# Replacements in a minibinder against a Corynebacterium sigma factor

The target is a sigma-70 family RNA polymerase sigma factor from Corynebacterium, possibly a single domain of it. All structures and binding effects here are computed, and none is measured in a laboratory.

Target sequence: MTVFSLPGSRKREFSRLFREHYPAVLAYLRRRVPPSHAEELAADVFERAWSGFDSVRGTPLPWLYGIARNVMREFYRTRRETENLDDHELESYAGYDAVDLSLDISEAFLRLPSAEQEILTLHAWEGLDHPEIAEVLGISRTNVRVRLHRARTHLSELTGESDV

Starting design: DEVRRVLRELERAVREIERNEGASPDEKIREANEFFRSLFLDALEDDDDDEEMVRAILRFWRRFLRRFARRRERRRRR

In silico complex, binder last:
Amino acid sequence: MTVFSLPGSRKREFSRLFREHYPAVLAYLRRRVPPSHAEELAADVFERAWSGFDSVRGTPLPWLYGIARNVMREFYRTRRETENLDDHELESYAGYDAVDLSLDISEAFLRLPSAEQEILTLHAWEGLDHPEIAEVLGISRTNVRVRLHRARTHLSELTGESDV
Amino acid sequence: DEVRRVLRELERAVREIERNEGASPDEKIREANEFFRSLFLDALEDDDDDEEMVRAILRFWRRFLRRFARRRERRRRR
């Protein structure tokens, strides 16, 4: 990933990153925001990525998902302030809007707290491993393992709740 | 100069997309996004150091999509 500074090299490196990862970033957002906004937010992600790009070592996709997560959280925070939603309602709304209902999602999943929905989907849908999820969420790898276990357990409990 | 030329092309494309009464809002968003994505890649792949062009296209792209998405939400709420 580290490249010597040549004329136009930053543009060429970013072109490679963009070509390789734009579809994944757009898909991440399409699963989590209203359809009318996914492309707008993807453009915002890559505008921020361009501004902060400096030939980062390692895989760039978790870094891009981290930016996308921040863009998405700001999107929902701004909607709360504009639409005068309380924090409790925003949490439910963000969890609901953060999950694409066209995917095979159970009612039990939708009842999970938004943080549990998020970590489950980063693993199941984006296919990220524990170190990658840790980078996206800004938490330790050990914390990722604990949170994934708890989210799966909670989902299992809710899936069994329909009758006593 | 070339940045100004590209921005004029973007403005023209925006007006054409917005005036297309035969296309749904979703079709307009997809068409605009495909156009901007293609143009942005062309700017990145030019063999020069023009980072002003890259930034200008990204800003225009994001601003257009944001404006269009807000119009689409207002129509749905009515």

The starting design is a 78-residue minibinder that meets the target with its second and third helices and the acidic loop between them. From helix 2, R37, F40, L41 and L44 lie across a target surface that includes F14, F18 and Y22. From helix 3, V54, L58 and W61 reach the target's W50, F46 and F18, while R62, L65 and R66 face a run of acidic target residues. The loop sits by the target's K11 and R12. Each mutant is compared with the baseline, the best design up to that point.

## 1. D47P

Scoring the D47P mutant gives a predicted verdict of inconsequential. The binder's loop residue D47 forms a salt bridge with target R12, whereas proline only grazes target K11. Binder D48 loses its bonds to K11, but D49 gains a backbone hydrogen bond to it and L44 reaches target W50. These gains and losses may cancel, and the baseline stays.

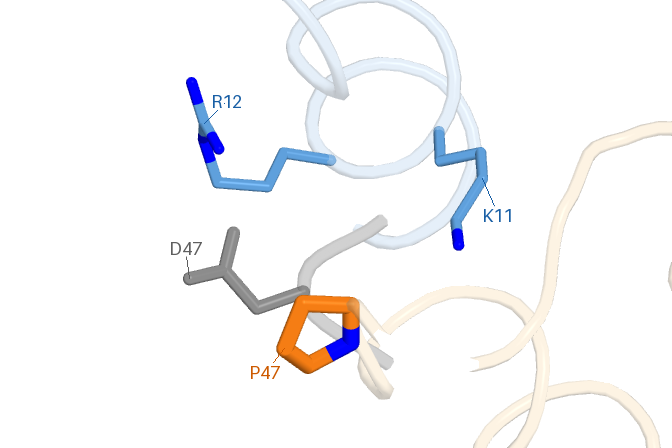
D47P beside target K11 and R12, with the old side chain in gray, the new one in orange and target residues in blue. Only one of the repeated predictions is pictured each time, with dashes for its possible hydrogen bonds; the description keeps to bonds found in a majority of the models.

## 2. D46A

There is reason to expect that D46A makes binding stronger. This loop position hydrogen-bonds to target K11 through its backbone, so alanine keeps the bond. Binder L44 gains contact with target W50, and the bridge from binder D47 to target R12 disappears. Removing a carboxylate that has no target partner may help this crowded acidic loop settle. D46A is carried into the baseline.

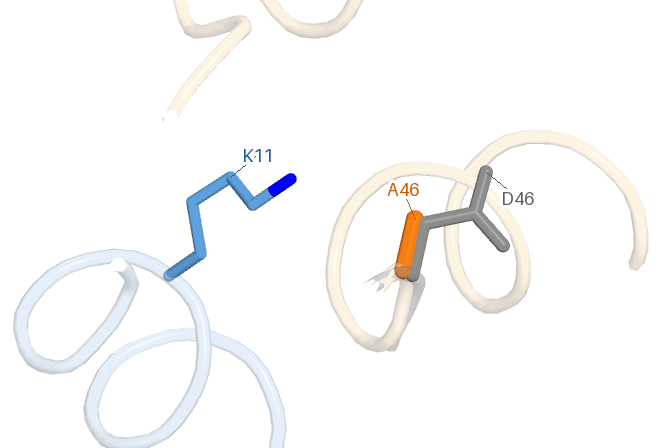
D46A with target K11.

## 3. L65Y

The predicted outcome of L65Y for engagement of the target is a loss. On helix 3, tyrosine lies against target E39 and E40 just as leucine does. Elsewhere, binder I29 leaves target E39 and binder E73 leaves target H37, although R62 gains a salt bridge to target D44. The bulky ring may wedge this end of the interface apart. Leucine stays.

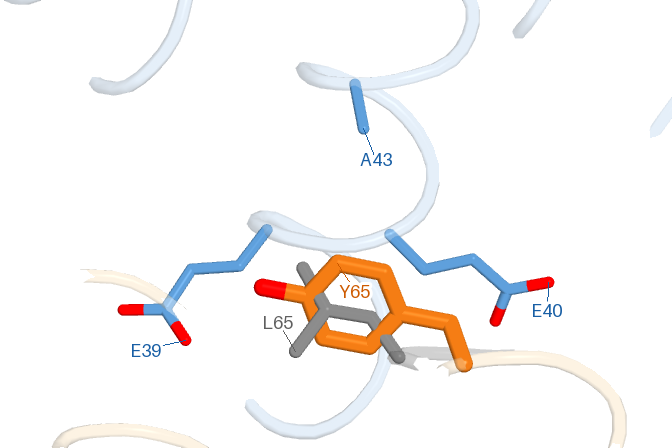
L65Y near target E39, E40 and A43.

## 4. L41I

Mutant L41I, modelled against the target, shows no change in affinity. Both side chains rest on target F18 and R19 from helix 2. The site seems to accept either branching pattern in a hydrophobe of this size, and the baseline is unchanged.

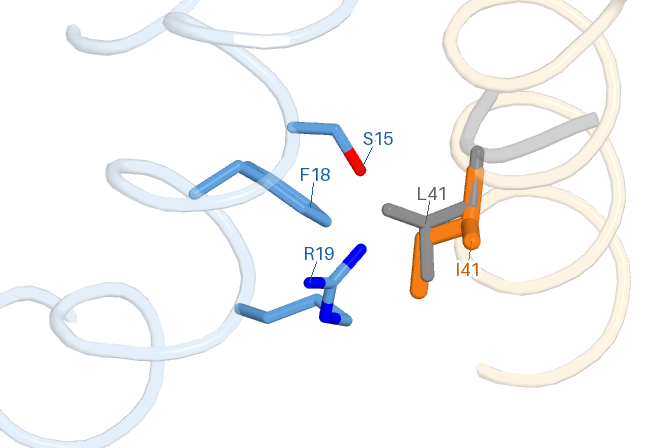
L41I alongside target S15, F18 and R19.

## 5. R37S

It would seem that R37S leaves predicted affinity where it was. The long arginine on helix 2 lies against target F18 and Y22, while serine reaches only F18. Binder N33 and W61 also engage Y22, which may make the lost contact dispensable. The replacement is not kept.

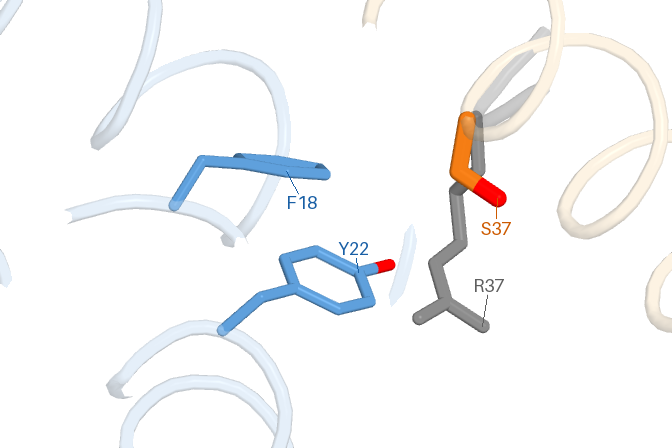
R37S with target F18 and Y22.

## 6. L65M

For L65M, the predicted affinity flag is up. Leucine touches target E39 and E40, and methionine touches only E40, so the contacts alone do not explain the gain. Taken with L65Y, it suggests that a slim, flexible side chain fits beside these glutamates better than a branched one or a ring. The baseline becomes D46A+L65M.

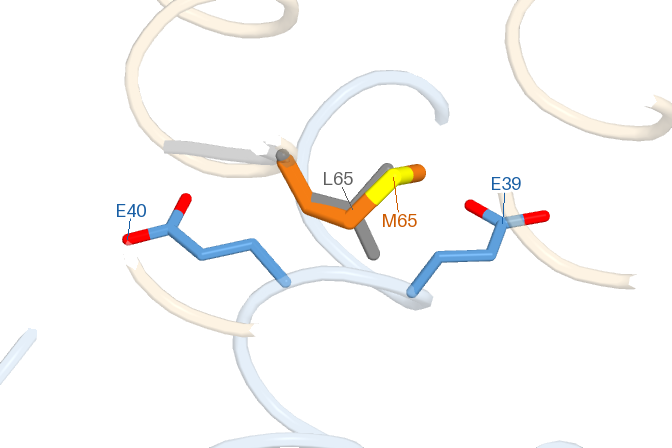
L65M next to target E39 and E40.

## 7. R59K

The computed verdict on R59K is that it is inconsequential. Arginine and lysine both just brush target E47 from helix 3. The positive charge is preserved at a peripheral position, so there is probably little to gain or lose. Arginine stays.

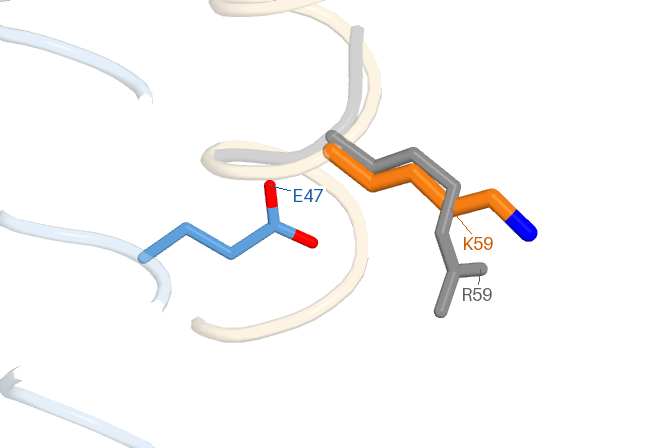
R59K and target E47.

## 8. W61H

W61H can be expected to make binding weaker. Tryptophan on helix 3 spans target F18, Y22 and A43, but histidine retains only A43. Binder L44 also loses target W50, and L58 loses target F46. The smaller, more polar ring apparently cannot fill this aromatic site, and the packing around it loosens. The baseline keeps W61.

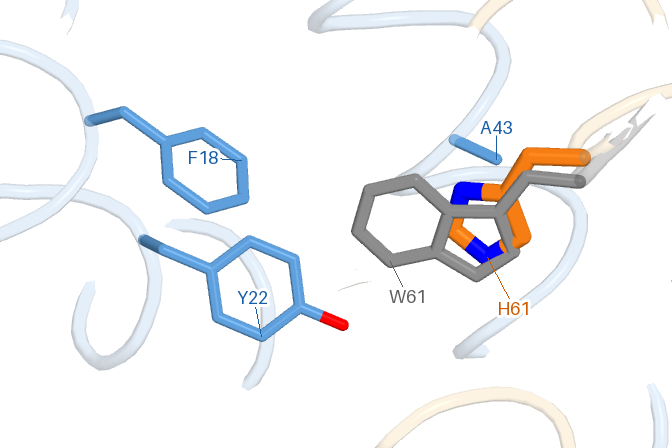
W61H among target F18, Y22 and A43.

## 9. D50I

For engagement of the target, the modelled outcome of D50I is a loss. Either side chain at this loop position makes only glancing contact with target K11, so the contacts offer no explanation. Aspartate just ahead of a helix often caps it, and isoleucine might remove such support from helix 3, but that is conjecture. D50 stays.

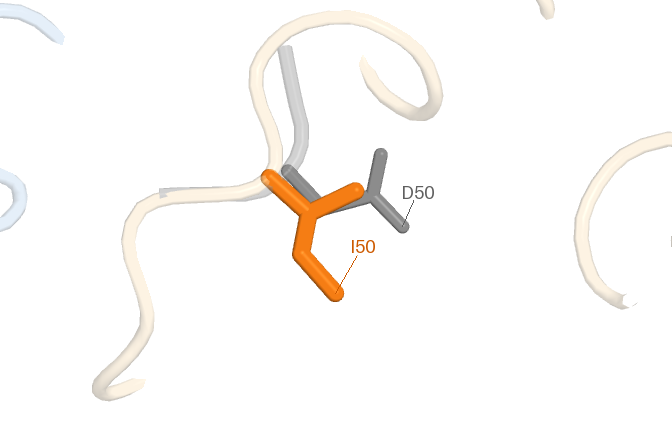
Close-up of D50I, with no target residue near enough to draw.

## 10. R55A

Mutant R55A gives no change in predicted affinity. This helix 3 position hardly reaches target W50 with either side chain. Binder E51, V54 and L58 already cover that ring, so the arginine seems to add little. The baseline stands.

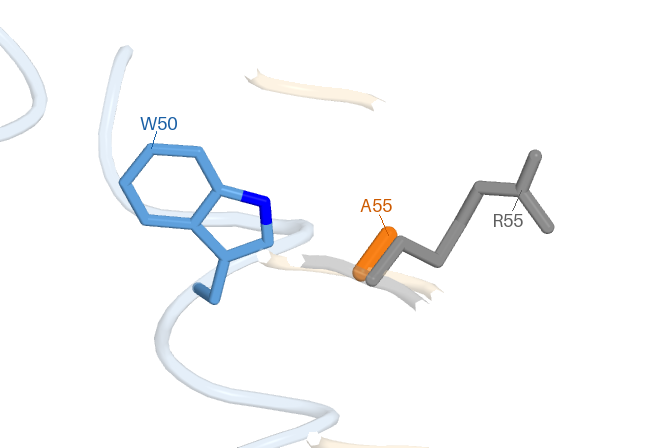
R55A near target W50.

## 11. L44F

L44F appears to leave predicted affinity far lower. Leucine, near the end of helix 2, nestles among target K11, F14, S15 and W50. Phenylalanine gives up K11 and W50 and touches F18 instead, while binder F40 loses target F14 and L41 loses target F18. The ring seems too large for the pocket and displaces its own neighbours. L44 stays.

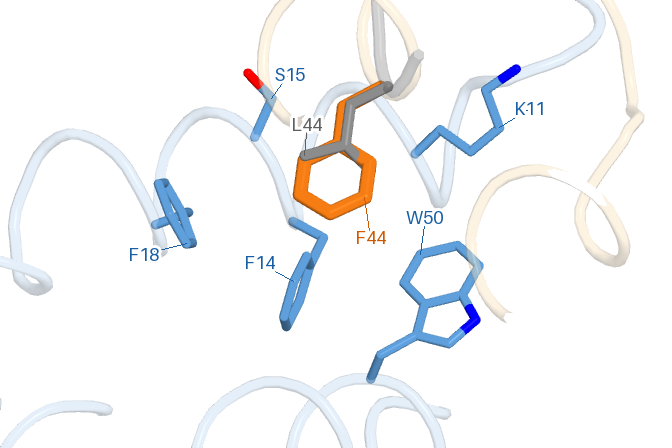
L44F amid target K11, F14, S15, F18 and W50.

## 12. L41I

On the baseline that now carries M65, the predicted affinity flag for L41I is flat. Isoleucine again keeps leucine's contacts with target F18 and R19. Binder R59 gains a salt bridge to target E47 and I29 loses target S36, with no apparent net effect. Leucine is retained.

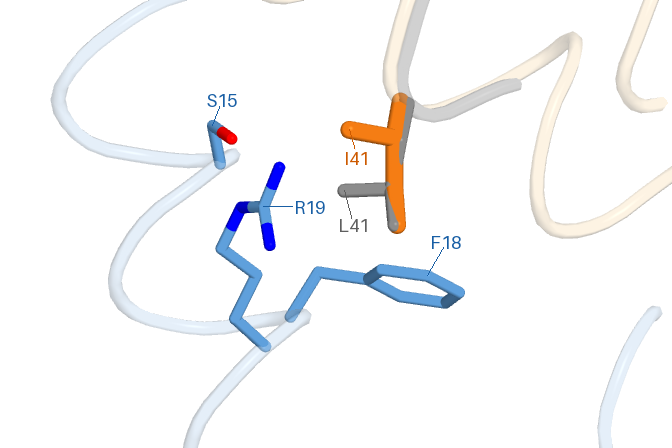
L41I with target S15, F18 and R19.

## 13. F36L

Scored against the baseline, F36L is predicted to be inconsequential. Although it belongs to helix 2, neither side chain holds a lasting contact with the target. Leucine presumably supplies enough hydrophobic bulk for any role within the binder. The replacement is not adopted.

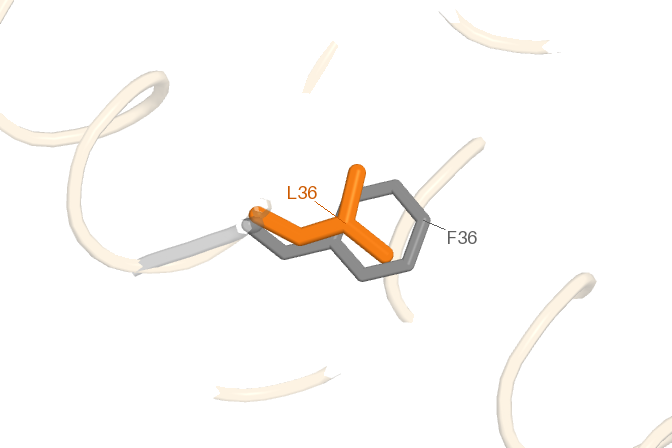
Close-up of F36L, with no target residue in drawing range.

## 14. R4E

R4E is expected to make binding neither stronger nor weaker. The position is on helix 1 and has no stable target contact before or after. The charge reversal is probably too remote from the interface to matter, and R4 remains.

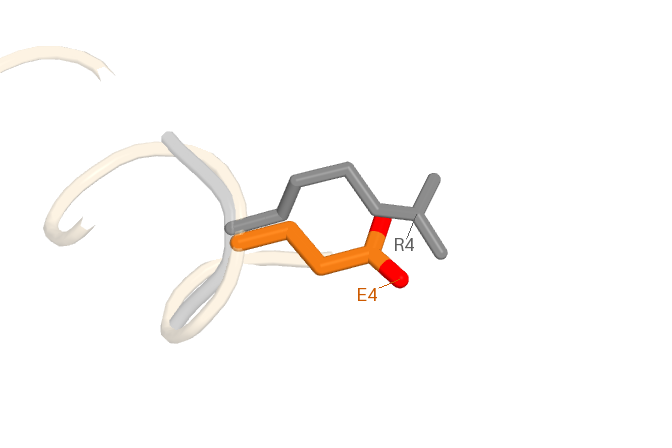
Close-up of R4E, too far from the target for any of its residues to be drawn.

## 15. I29H

The computed outcome of I29H for target engagement is no change. Isoleucine on helix 2 rests against target S36 and E39. Histidine keeps E39 and hydrogen-bonds to the backbone of S36, while binder R72 loses S36 and R59 bridges to target E47. This polar edge seems to accept a hydrogen bond in exchange for nonpolar contact. The baseline keeps isoleucine.

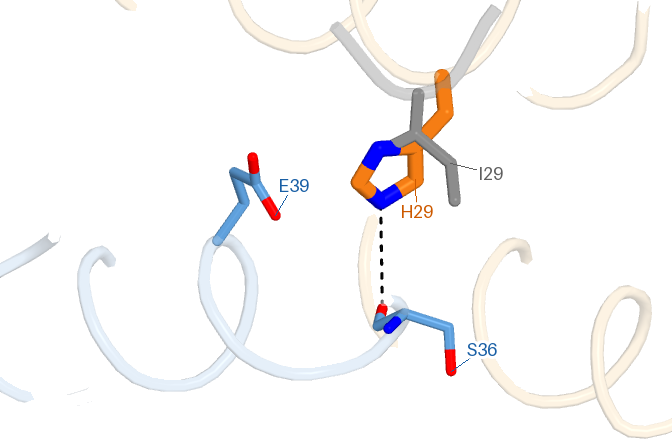
I29H beside target S36 and E39.

## 16. L44T

Mutant L44T shows a large loss in predicted affinity. Threonine keeps target K11 and S15 but falls short of the F14 and W50 rings that leucine reaches. A new bridge from binder R59 to target E47 does not make up for it. Together with L44F, this suggests a pocket with a narrow size preference, which the short, polar threonine underfills. L44 stays.

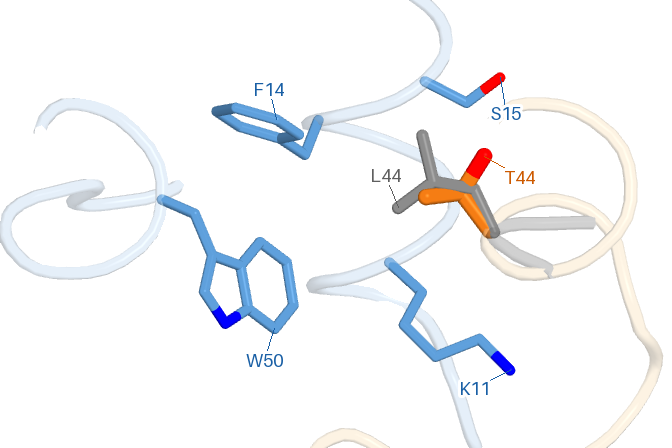
L44T with target K11, F14, S15 and W50.

## 17. A46S

A46S would seem to leave modelled affinity where it was. Serine keeps the loop's backbone hydrogen bond to target K11 and adds another through its hydroxyl, without evident benefit. Since alanine and serine fare alike, the earlier gain over aspartate plausibly comes from being small and uncharged. Alanine stays.

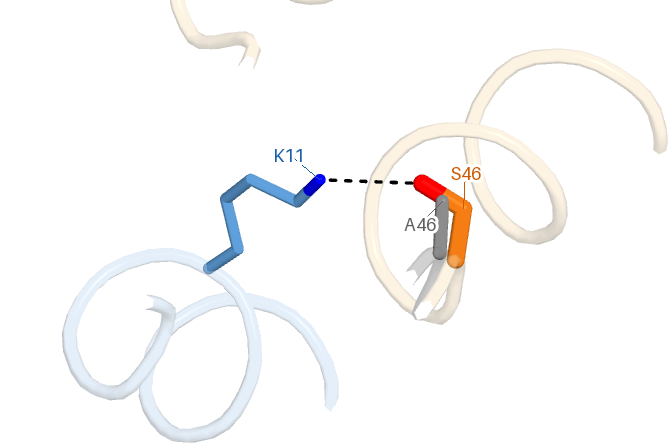
A46S and target K11.

## 18. E9Q

The predicted affinity flag for E9Q is flat. Neither glutamate nor glutamine holds a contact with the target from this spot on helix 1. As with R4E, the charge here appears to matter little, and the baseline is unchanged.

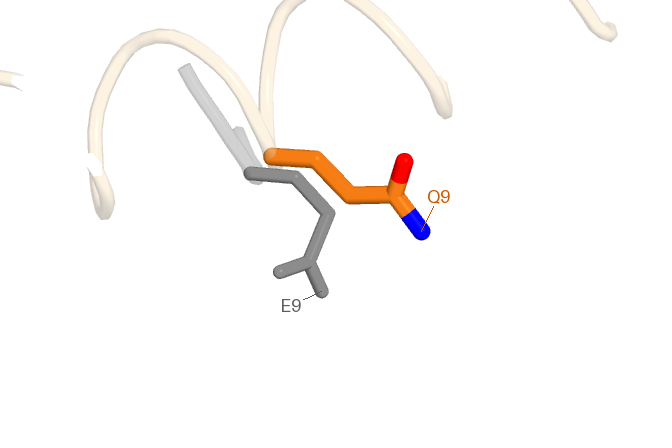
Close-up of E9Q, with no target residue close enough to show.

## The resulting design

The best design is D46A+L65M. It is predicted to bind far better than the starting design, and its interface is modelled with confidence.

Final sequence: DEVRRVLRELERAVREIERNEGASPDEKIREANEFFRSLFLDALEADDDDEEMVRAILRFWRRFMRRFARRRERRRRR

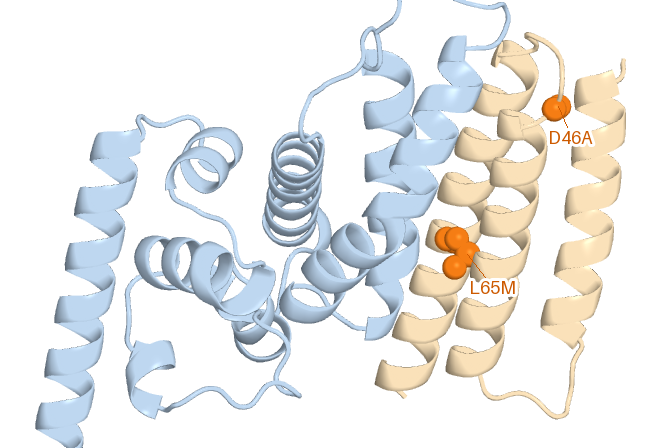
The whole final complex, with the target in pale blue, the binder in pale orange and the side chains that differ from the start as orange spheres.

## What this target wants

The predictions favor a well-fitted hydrophobic centre over the target's F14, F18, Y22, F46 and W50. Binder position 44 is the most sensitive of those tested and wants leucine, with both a larger ring and a short polar side chain faring far worse. Position 61 favors the broad ring of tryptophan over histidine, and position 41 takes leucine or isoleucine. Binder F40, V54 and L58 complete this packing, though they are untested.

Around that centre, the predictions favor a small, uncharged residue at binder position 46, where the backbone bonds to target K11, and aspartate over isoleucine at 50. Position 65, beside target E40, does best with flexible methionine, and bulky tyrosine is one to avoid there. The replacements tried at binder positions 4, 9, 29, 36, 37, 47, 55 and 59 make little predicted difference. An added hydrogen bond or salt bridge at the rim brings no evident gain on its own, so the fit of the central side chains comes first.